# Fitting a minibinder to a RusA-like endonuclease

A site that mixes hydrocarbon side chains, acidic groups and the exposed backbone of a β-strand poses a chemical problem: a binder must displace water from it while compensating for the hydrogen bonds that water made. Here the site belonged to a Holliday junction resolvase RusA-like endonuclease from Nocardia, and its partner was a 79-residue minibinder. None of these binders was made or assayed; all structures and binding effects were computed.

Target sequence: MTTPPELLTAAATFTKPLYTITIPGEPVPKKRPRFDGRRAFTTRDDHNAEAHTGWHLAQAIPQPLTGNLAVACVFYRSTRRPVDADNLIKHVMDAGNGIAWRDDSQCTAEFGVIELDRTNPRTTILIARHNSTLKRR

Starting binder: REIFRANPDSLLYQHIAFVRFGPAEDLEVIVEIDGNRFRFTFTFRNAEGERTETLDAVLDDRGFLVFTDGRRFVVRIRQ

The predicted pose of the binder on its target:
Amino acid sequence: MTTPPELLTAAATFTKPLYTITIPGEPVPKKRPRFDGRRAFTTRDDHNAEAHTGWHLAQAIPQPLTGNLAVACVFYRSTRRPVDADNLIKHVMDAGNGIAWRDDSQCTAEFGVIELDRTNPRTTILIARHNSTLKRR
Amino acid sequence: REIFRANPDSLLYQHIAFVRFGPAEDLEVIVEIDGNRFRFTFTFRNAEGERTETLDAVLDDRGFLVFTDGRRFVVRIRQ
Repeated sequence: MTTPPELLTAAATFTKPLYTITIPGEPVPKKRPRFDGRRAFTTRDDHNAEAHTGWHLAQAIPQPLTGNLAVACVFYRSTRRPVDADNLIKHVMDAGNGIAWRDDSQCTAEFGVIELDRTNPRTTILIARHNSTLKRR
Repeated sequence: REIFRANPDSLLYQHIAFVRFGPAEDLEVIVEIDGNRFRFTFTFRNAEGERTETLDAVLDDRGFLVFTDGRRFVVRIRQ
């Protein structure tokens, strides 16, 4: 989906975050389910990573937020190896289901960027209300 | 062509500024838009004093805000 140029004008209506959460550890991208000819499976690493992220969200957020949300992520990676930022964002969205939000369809504004930090890999997540002023068509 | 003073408390502008410049006070943001091309002028104060920095970006058809140094911010808004 193409974001219209009015995005940055509409972004003026986003407020200071309700929550800022830092999740220690190397940012983990969501991986596609893998088939090995016998069965479909999600890797054990995916399950562990989502539990790790979810635990930190739960410590900060007492119950799932309601309504539309704006979520901004900074992914501090320890290497320059390529990774798709969309897959990193997808990991956060999945891990927050039932914890930070009821369903990730509530995350109607999503922002993400990858940065390098060789000594302190982590994910910083900012959550705010999404009050869109974009004109509907 | 548009130019405007953005609300510096907006999550997007705070996000960009923190990533690019680190912690800062008294942030002001001027945004110039020409089609899909963007120029952000950030004025802020840090330990070294008042700074003014200009960043140029292009919003591509996939929803990435791509800066001239190649840094890419995912920007997705749903209605």

Each trial made one or two replacements in the current lead, the best binder up to that point, and was compared with it.

## The binder's helix and pairing strand

Trial 1 introduced N7G+L11F, and predicted affinity fell. Binder L11, on the helix, had nestled among target F14, P17, A70, A72, F111 and L126, while loop residue N7 only grazed target A12. The variant could not be placed reliably. Phenylalanine may have crowded the pocket, or glycine may have loosened the loop. Neither was kept.

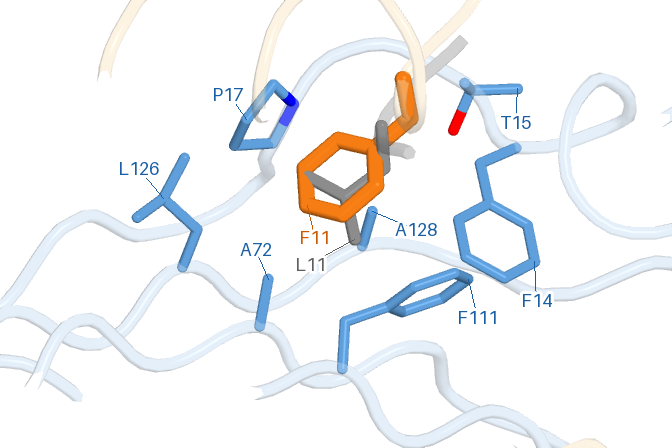
L11F near target F14, P17, F111 and L126, with the old side chain gray, the new one orange and target residues blue. Here and below, any dashes link polar atoms that lie close in one sampled model; the description keeps to bonds found in a majority of the models.

In trial 2, the F64Y+V74L variant was predicted to bind more tightly than the current lead, and took its place. Binder F64 had scarcely reached target D86, whereas tyrosine, with its added hydroxyl, hydrogen-bonded to the backbone of target A85 and D86. On the binder strand that paired with the target, L74 preserved the backbone hydrogen bond to target G112 and leaned on A85 and D86 instead of I89. Either replacement, or both, could have supplied the gain.

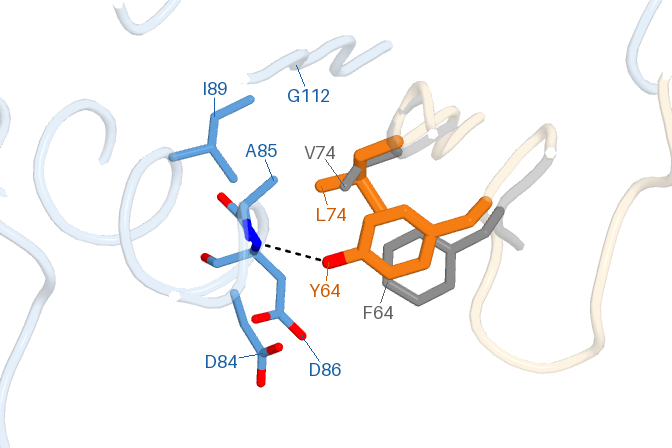
F64Y+V74L beside target A85, D86, I89 and G112.

In this binder, F4I+L74P sharply reduced modeled binding, so trial 3 was set aside. No dependable complex emerged. Binder F4, on the first strand, had only brushed target T9, making proline the likelier culprit: it lacks the amide hydrogen used in strand pairing and could have disrupted the link to target G112.

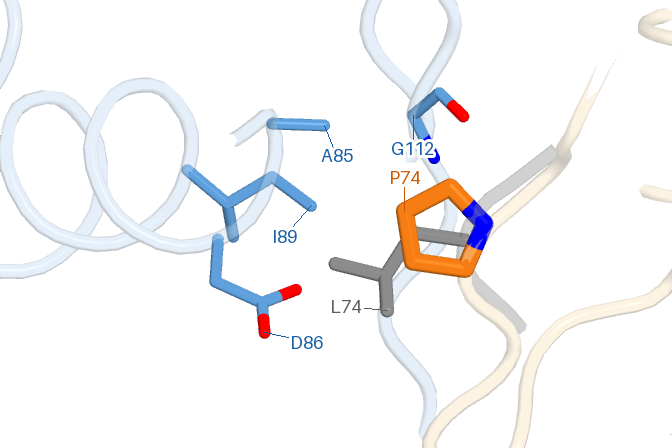
L74P with target A85, D86, I89 and G112.

When L11R was modeled in trial 4, the complex was greatly destabilized, and leucine stayed. It had been enclosed by target A70, F111, L126 and A128, none of which could offset a charge. Arginine gave no trustworthy arrangement, plausibly because it was both too long and too costly to strip of water.

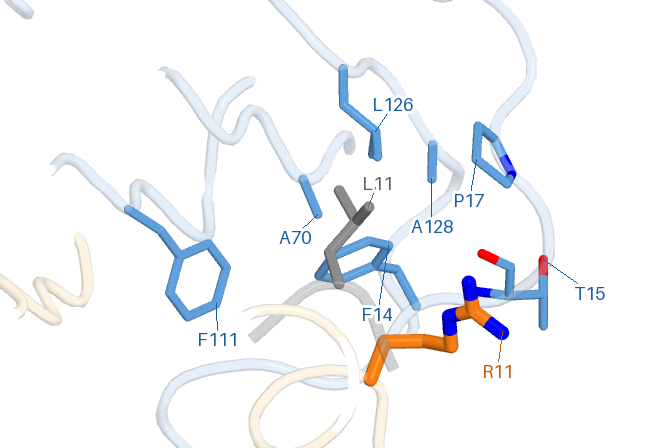
L11R amid target F14, A70, F111, L126 and A128.

## Around the target's N-terminal helix

For F38W, in trial 5, binding was expected to fall. Binder F38, on the third strand, had rested against target L8, and tryptophan reached both P5 and L8. These contacts did not explain the decline, but showed that touching more of the target need not improve a design. Phenylalanine was retained.

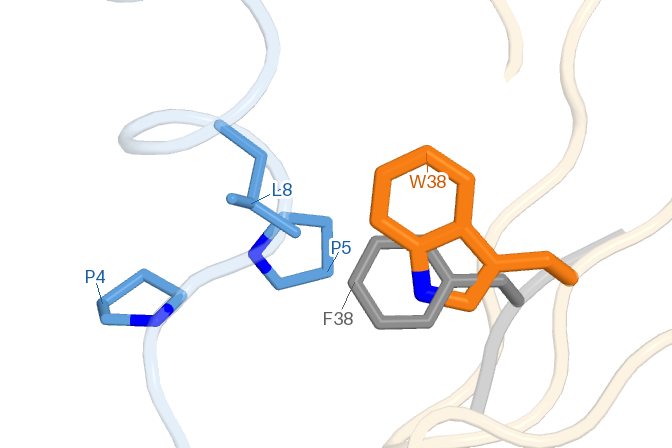
F38W next to target P4, P5 and L8.

Once the binder carried F4M, in trial 6, its predicted affinity rose, and this variant became the current lead. Methionine settled against target T9, which phenylalanine had hardly met, and binder V75 gained contact with target L8. A flexible chain may have been easier to accommodate at this rim than a rigid ring.

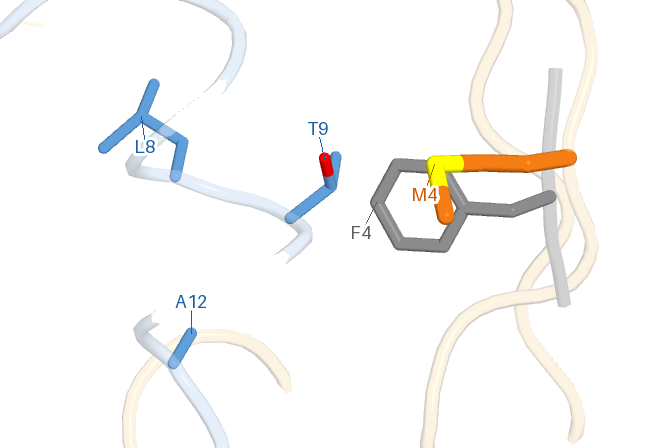
F4M alongside target L8, T9 and A12.

Taken alone, F38H was predicted in trial 7 to bind far less tightly than the current lead, and was dropped. Phenylalanine had covered target P5 and L8, but histidine merely skimmed L7, and binder V75 shifted from target L8 to L7. Together with the tryptophan result, this suggested a preference for a nonpolar ring of moderate size.

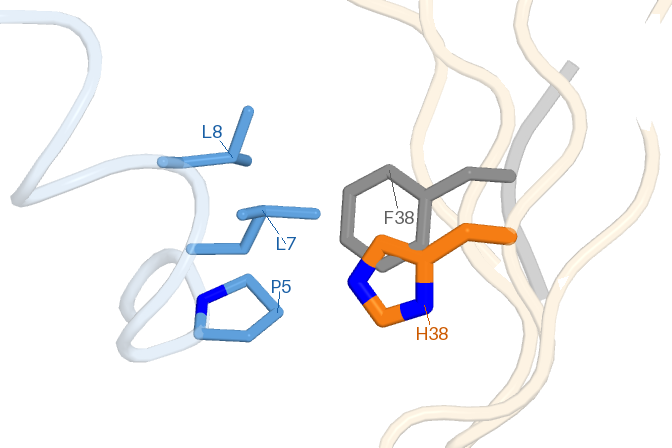
F38H near target P5, L7 and L8.

## The strand edge and the neighboring sheet face

In trial 8, L74Q+R78S greatly reduced computed binding and was not kept. Binder Q74 hydrogen-bonded to target D86, and both positions maintained their backbone pairing. Serine, however, lost the salt bridge to target E110 and the hydrogen bond to the C107 backbone that R78 had made from the binder's tail. Binder Y64 also lost its packing against target A85. The new polar contact apparently could not repay these losses, although the two replacements were not separated.

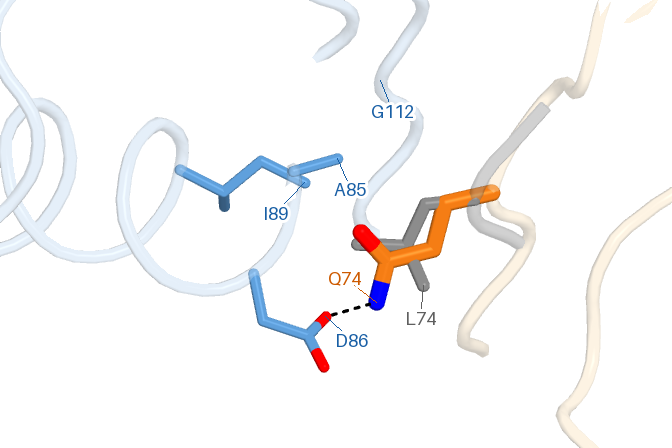
L74Q beside target A85, D86, I89 and G112.

When L12K was modeled in trial 9, the complex was severely destabilized, leaving the current lead unchanged. Binder L12 had reached from the helix to target L8 and F111. The lysine variant found no convincing placement, probably because its charge was poorly suited to lying between those hydrocarbon side chains.

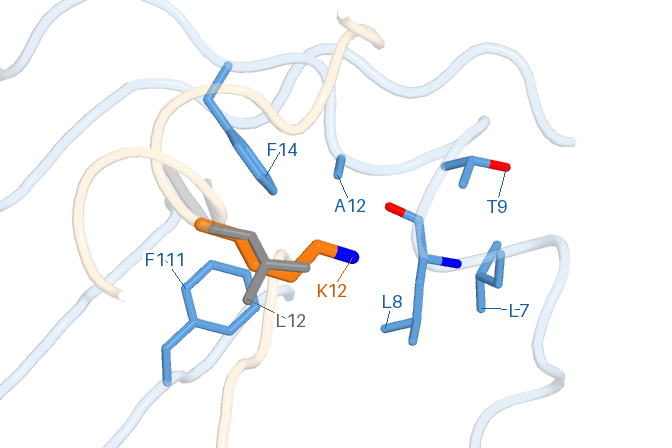
L12K laid onto the earlier design's pose, with target L7, L8, F14 and F111.

For I77H, in trial 10, the prediction was a steep fall in binding. Binder I77, on the pairing strand, had fitted against target L7, L8, A11 and F111. Histidine gave up L8 and F111, touched target A10, H130 and L134, and hydrogen-bonded to S132. The original nonpolar packing was presumably worth more than these additions, and isoleucine remained.

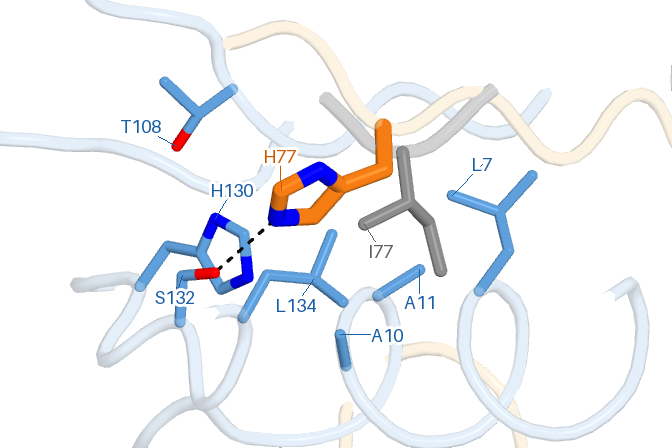
I77H among target L7, A10, A11, H130, S132 and L134.

With L12A+V19F on the binder's helix in trial 11, predicted affinity plunged, and the pair was discarded. Binder L12 had contacted target L8 and F111, while V19 lay against target V113 and E115. Alanine could have left a hollow and phenylalanine could have propped the surfaces apart, but without a reliable structure both ideas remained conjecture.

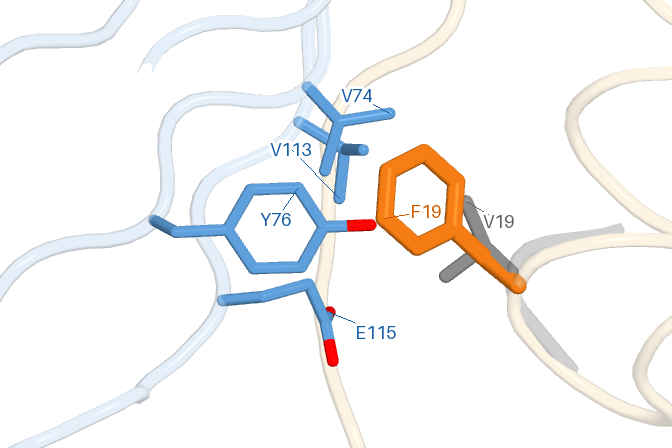
V19F superimposed on the earlier design's pose, near target V74, Y76, V113 and E115.

## The rim of the interface

The L59T+L65I variant of trial 12 was expected to bind much less tightly than the current lead, which stood. Within the binder's sheet, L59 had lain against target T3, and L65 had just reached target L8. Neither new residue held a lasting contact, and binder V75 slid from target L8 to L7. Two β-branched side chains may have altered how the sheet met the target's N-terminus.

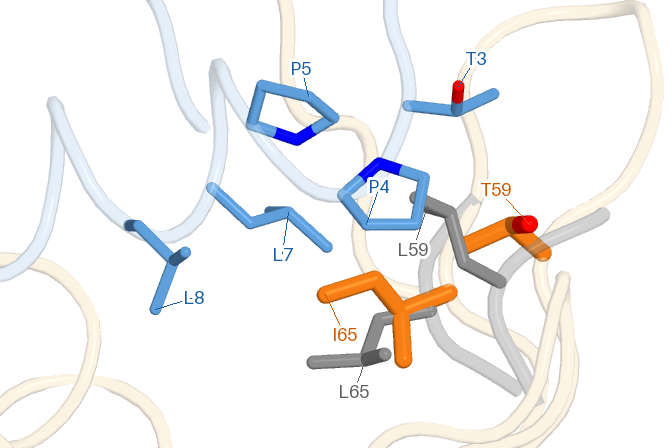
L59T+L65I with target T3, P4, P5, L7 and L8.

In this binder, R20Q boosted predicted binding, so trial 13 became the current lead. Neither arginine nor glutamine at this helix position touched the target consistently, leaving no direct explanation. Elsewhere, binder N7, L11 and L12 gained contacts with target A11, A128 and F14, respectively, so removing the charge may have let the helix sit differently.

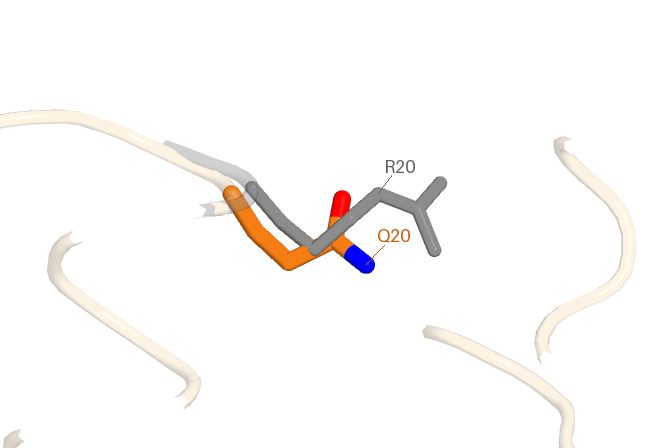
R20Q, with no target residue near enough to draw.

When M4S+R76K was modeled in trial 14, the complex was stabilized, and both replacements were carried forward. Serine surrendered the packing on target T9 and only grazed L8. Binder K76 kept the salt bridge to target D86 and the backbone bond to E110, but lost arginine's salt bridge and packing with E110. These local losses did not account for the improvement. A small repositioning might have, since binder S10 gained a hydrogen bond to the backbone of target A11, and binder L11 and L12 picked up target F14 and L7, respectively.

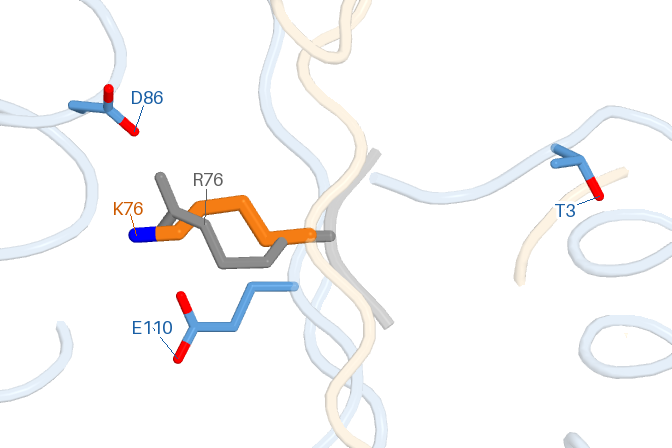
R76K with target T3, D86 and E110.

## The start of the pairing strand and the helix pocket

For R72K, in trial 15, binding was expected to hold about level. Both residues made only glancing contact with target G112 and V113, so exchanging one positive side chain for another probably changed little. The current lead kept its arginine.

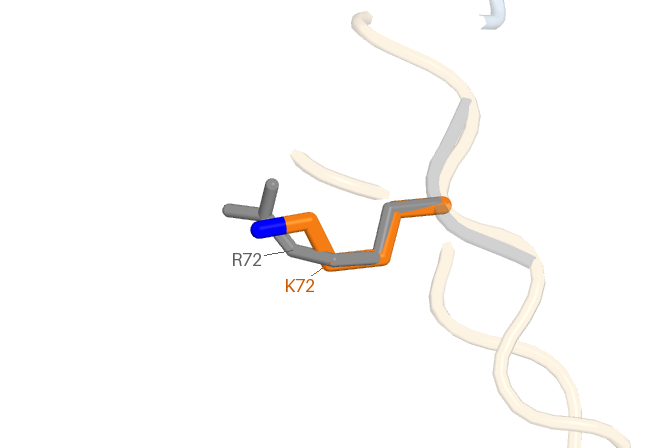
R72K, with no target residue within drawing distance.

When the binder carried L11K+R71H in trial 16, its predicted affinity fell steeply, and neither replacement was adopted. Binder L11 had filled the pocket lined by target F14, P17, F111 and L126, while R71 formed a salt bridge with target E115. No credible complex was obtained. Lysine likely met the same difficulty as arginine at position 11, though the shorter, mostly neutral histidine could also have forfeited the salt bridge.

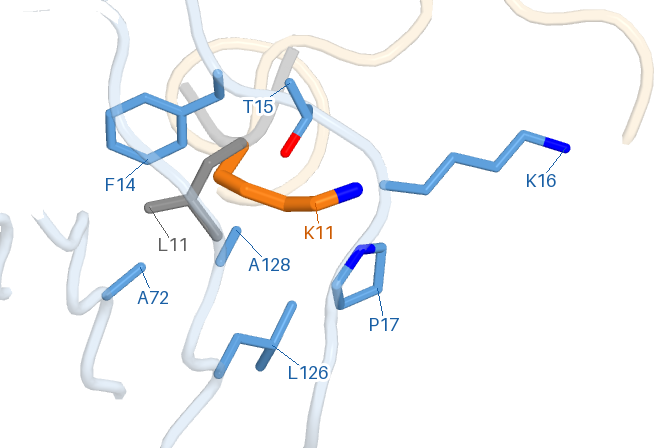
L11K amid target F14, P17, A72, L126 and A128.

## The interface as a whole

The best design was that of trial 14, which differed from the start by F4S+R20Q+F64Y+V74L+R76K. It was predicted to bind far better than the starting binder, with a confidently modeled interface.

Final binder: REISRANPDSLLYQHIAFVQFGPAEDLEVIVEIDGNRFRFTFTFRNAEGERTETLDAVLDDRGYLVFTDGRRFLVKIRQ

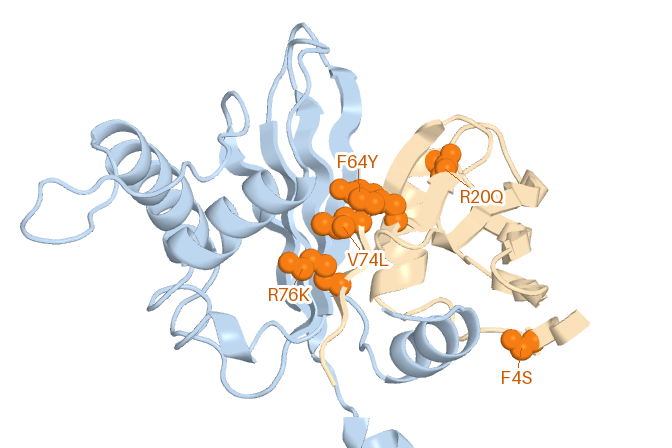
The whole final complex, with the target pale blue, the binder pale orange and side chains that differ from the start as orange spheres.

The predictions favored a nonpolar center of closely fitting side chains. On the binder's helix, that meant L11 in the pocket around target F14, F111 and L126, with L12 beside it and V19 against target V113. On the binder's sheet, F38 and L59 covered the target's N-terminal segment, while V75 and I77 met target F111.

Along the target's strand edge, they favored backbone pairing through binder positions 74, 76 and 78, with leucine at 74 accompanied by tyrosine at 64. Positive side chains at binder positions 71, 76 and 78 matched target E115, D86 and E110, respectively. At the periphery, glutamine was preferred to arginine at binder position 20, position 4 needed no aromatic ring, and position 72 accepted arginine or lysine.

The clearest things to avoid in the binder were positive charge at 11 or 12, histidine at 38 or 77, and tryptophan at 38. Proline in the pairing strand, bulkier rings at 11 or 19, and the loss of L59, R71 or R78 were also disfavored, though each was seen only alongside another replacement.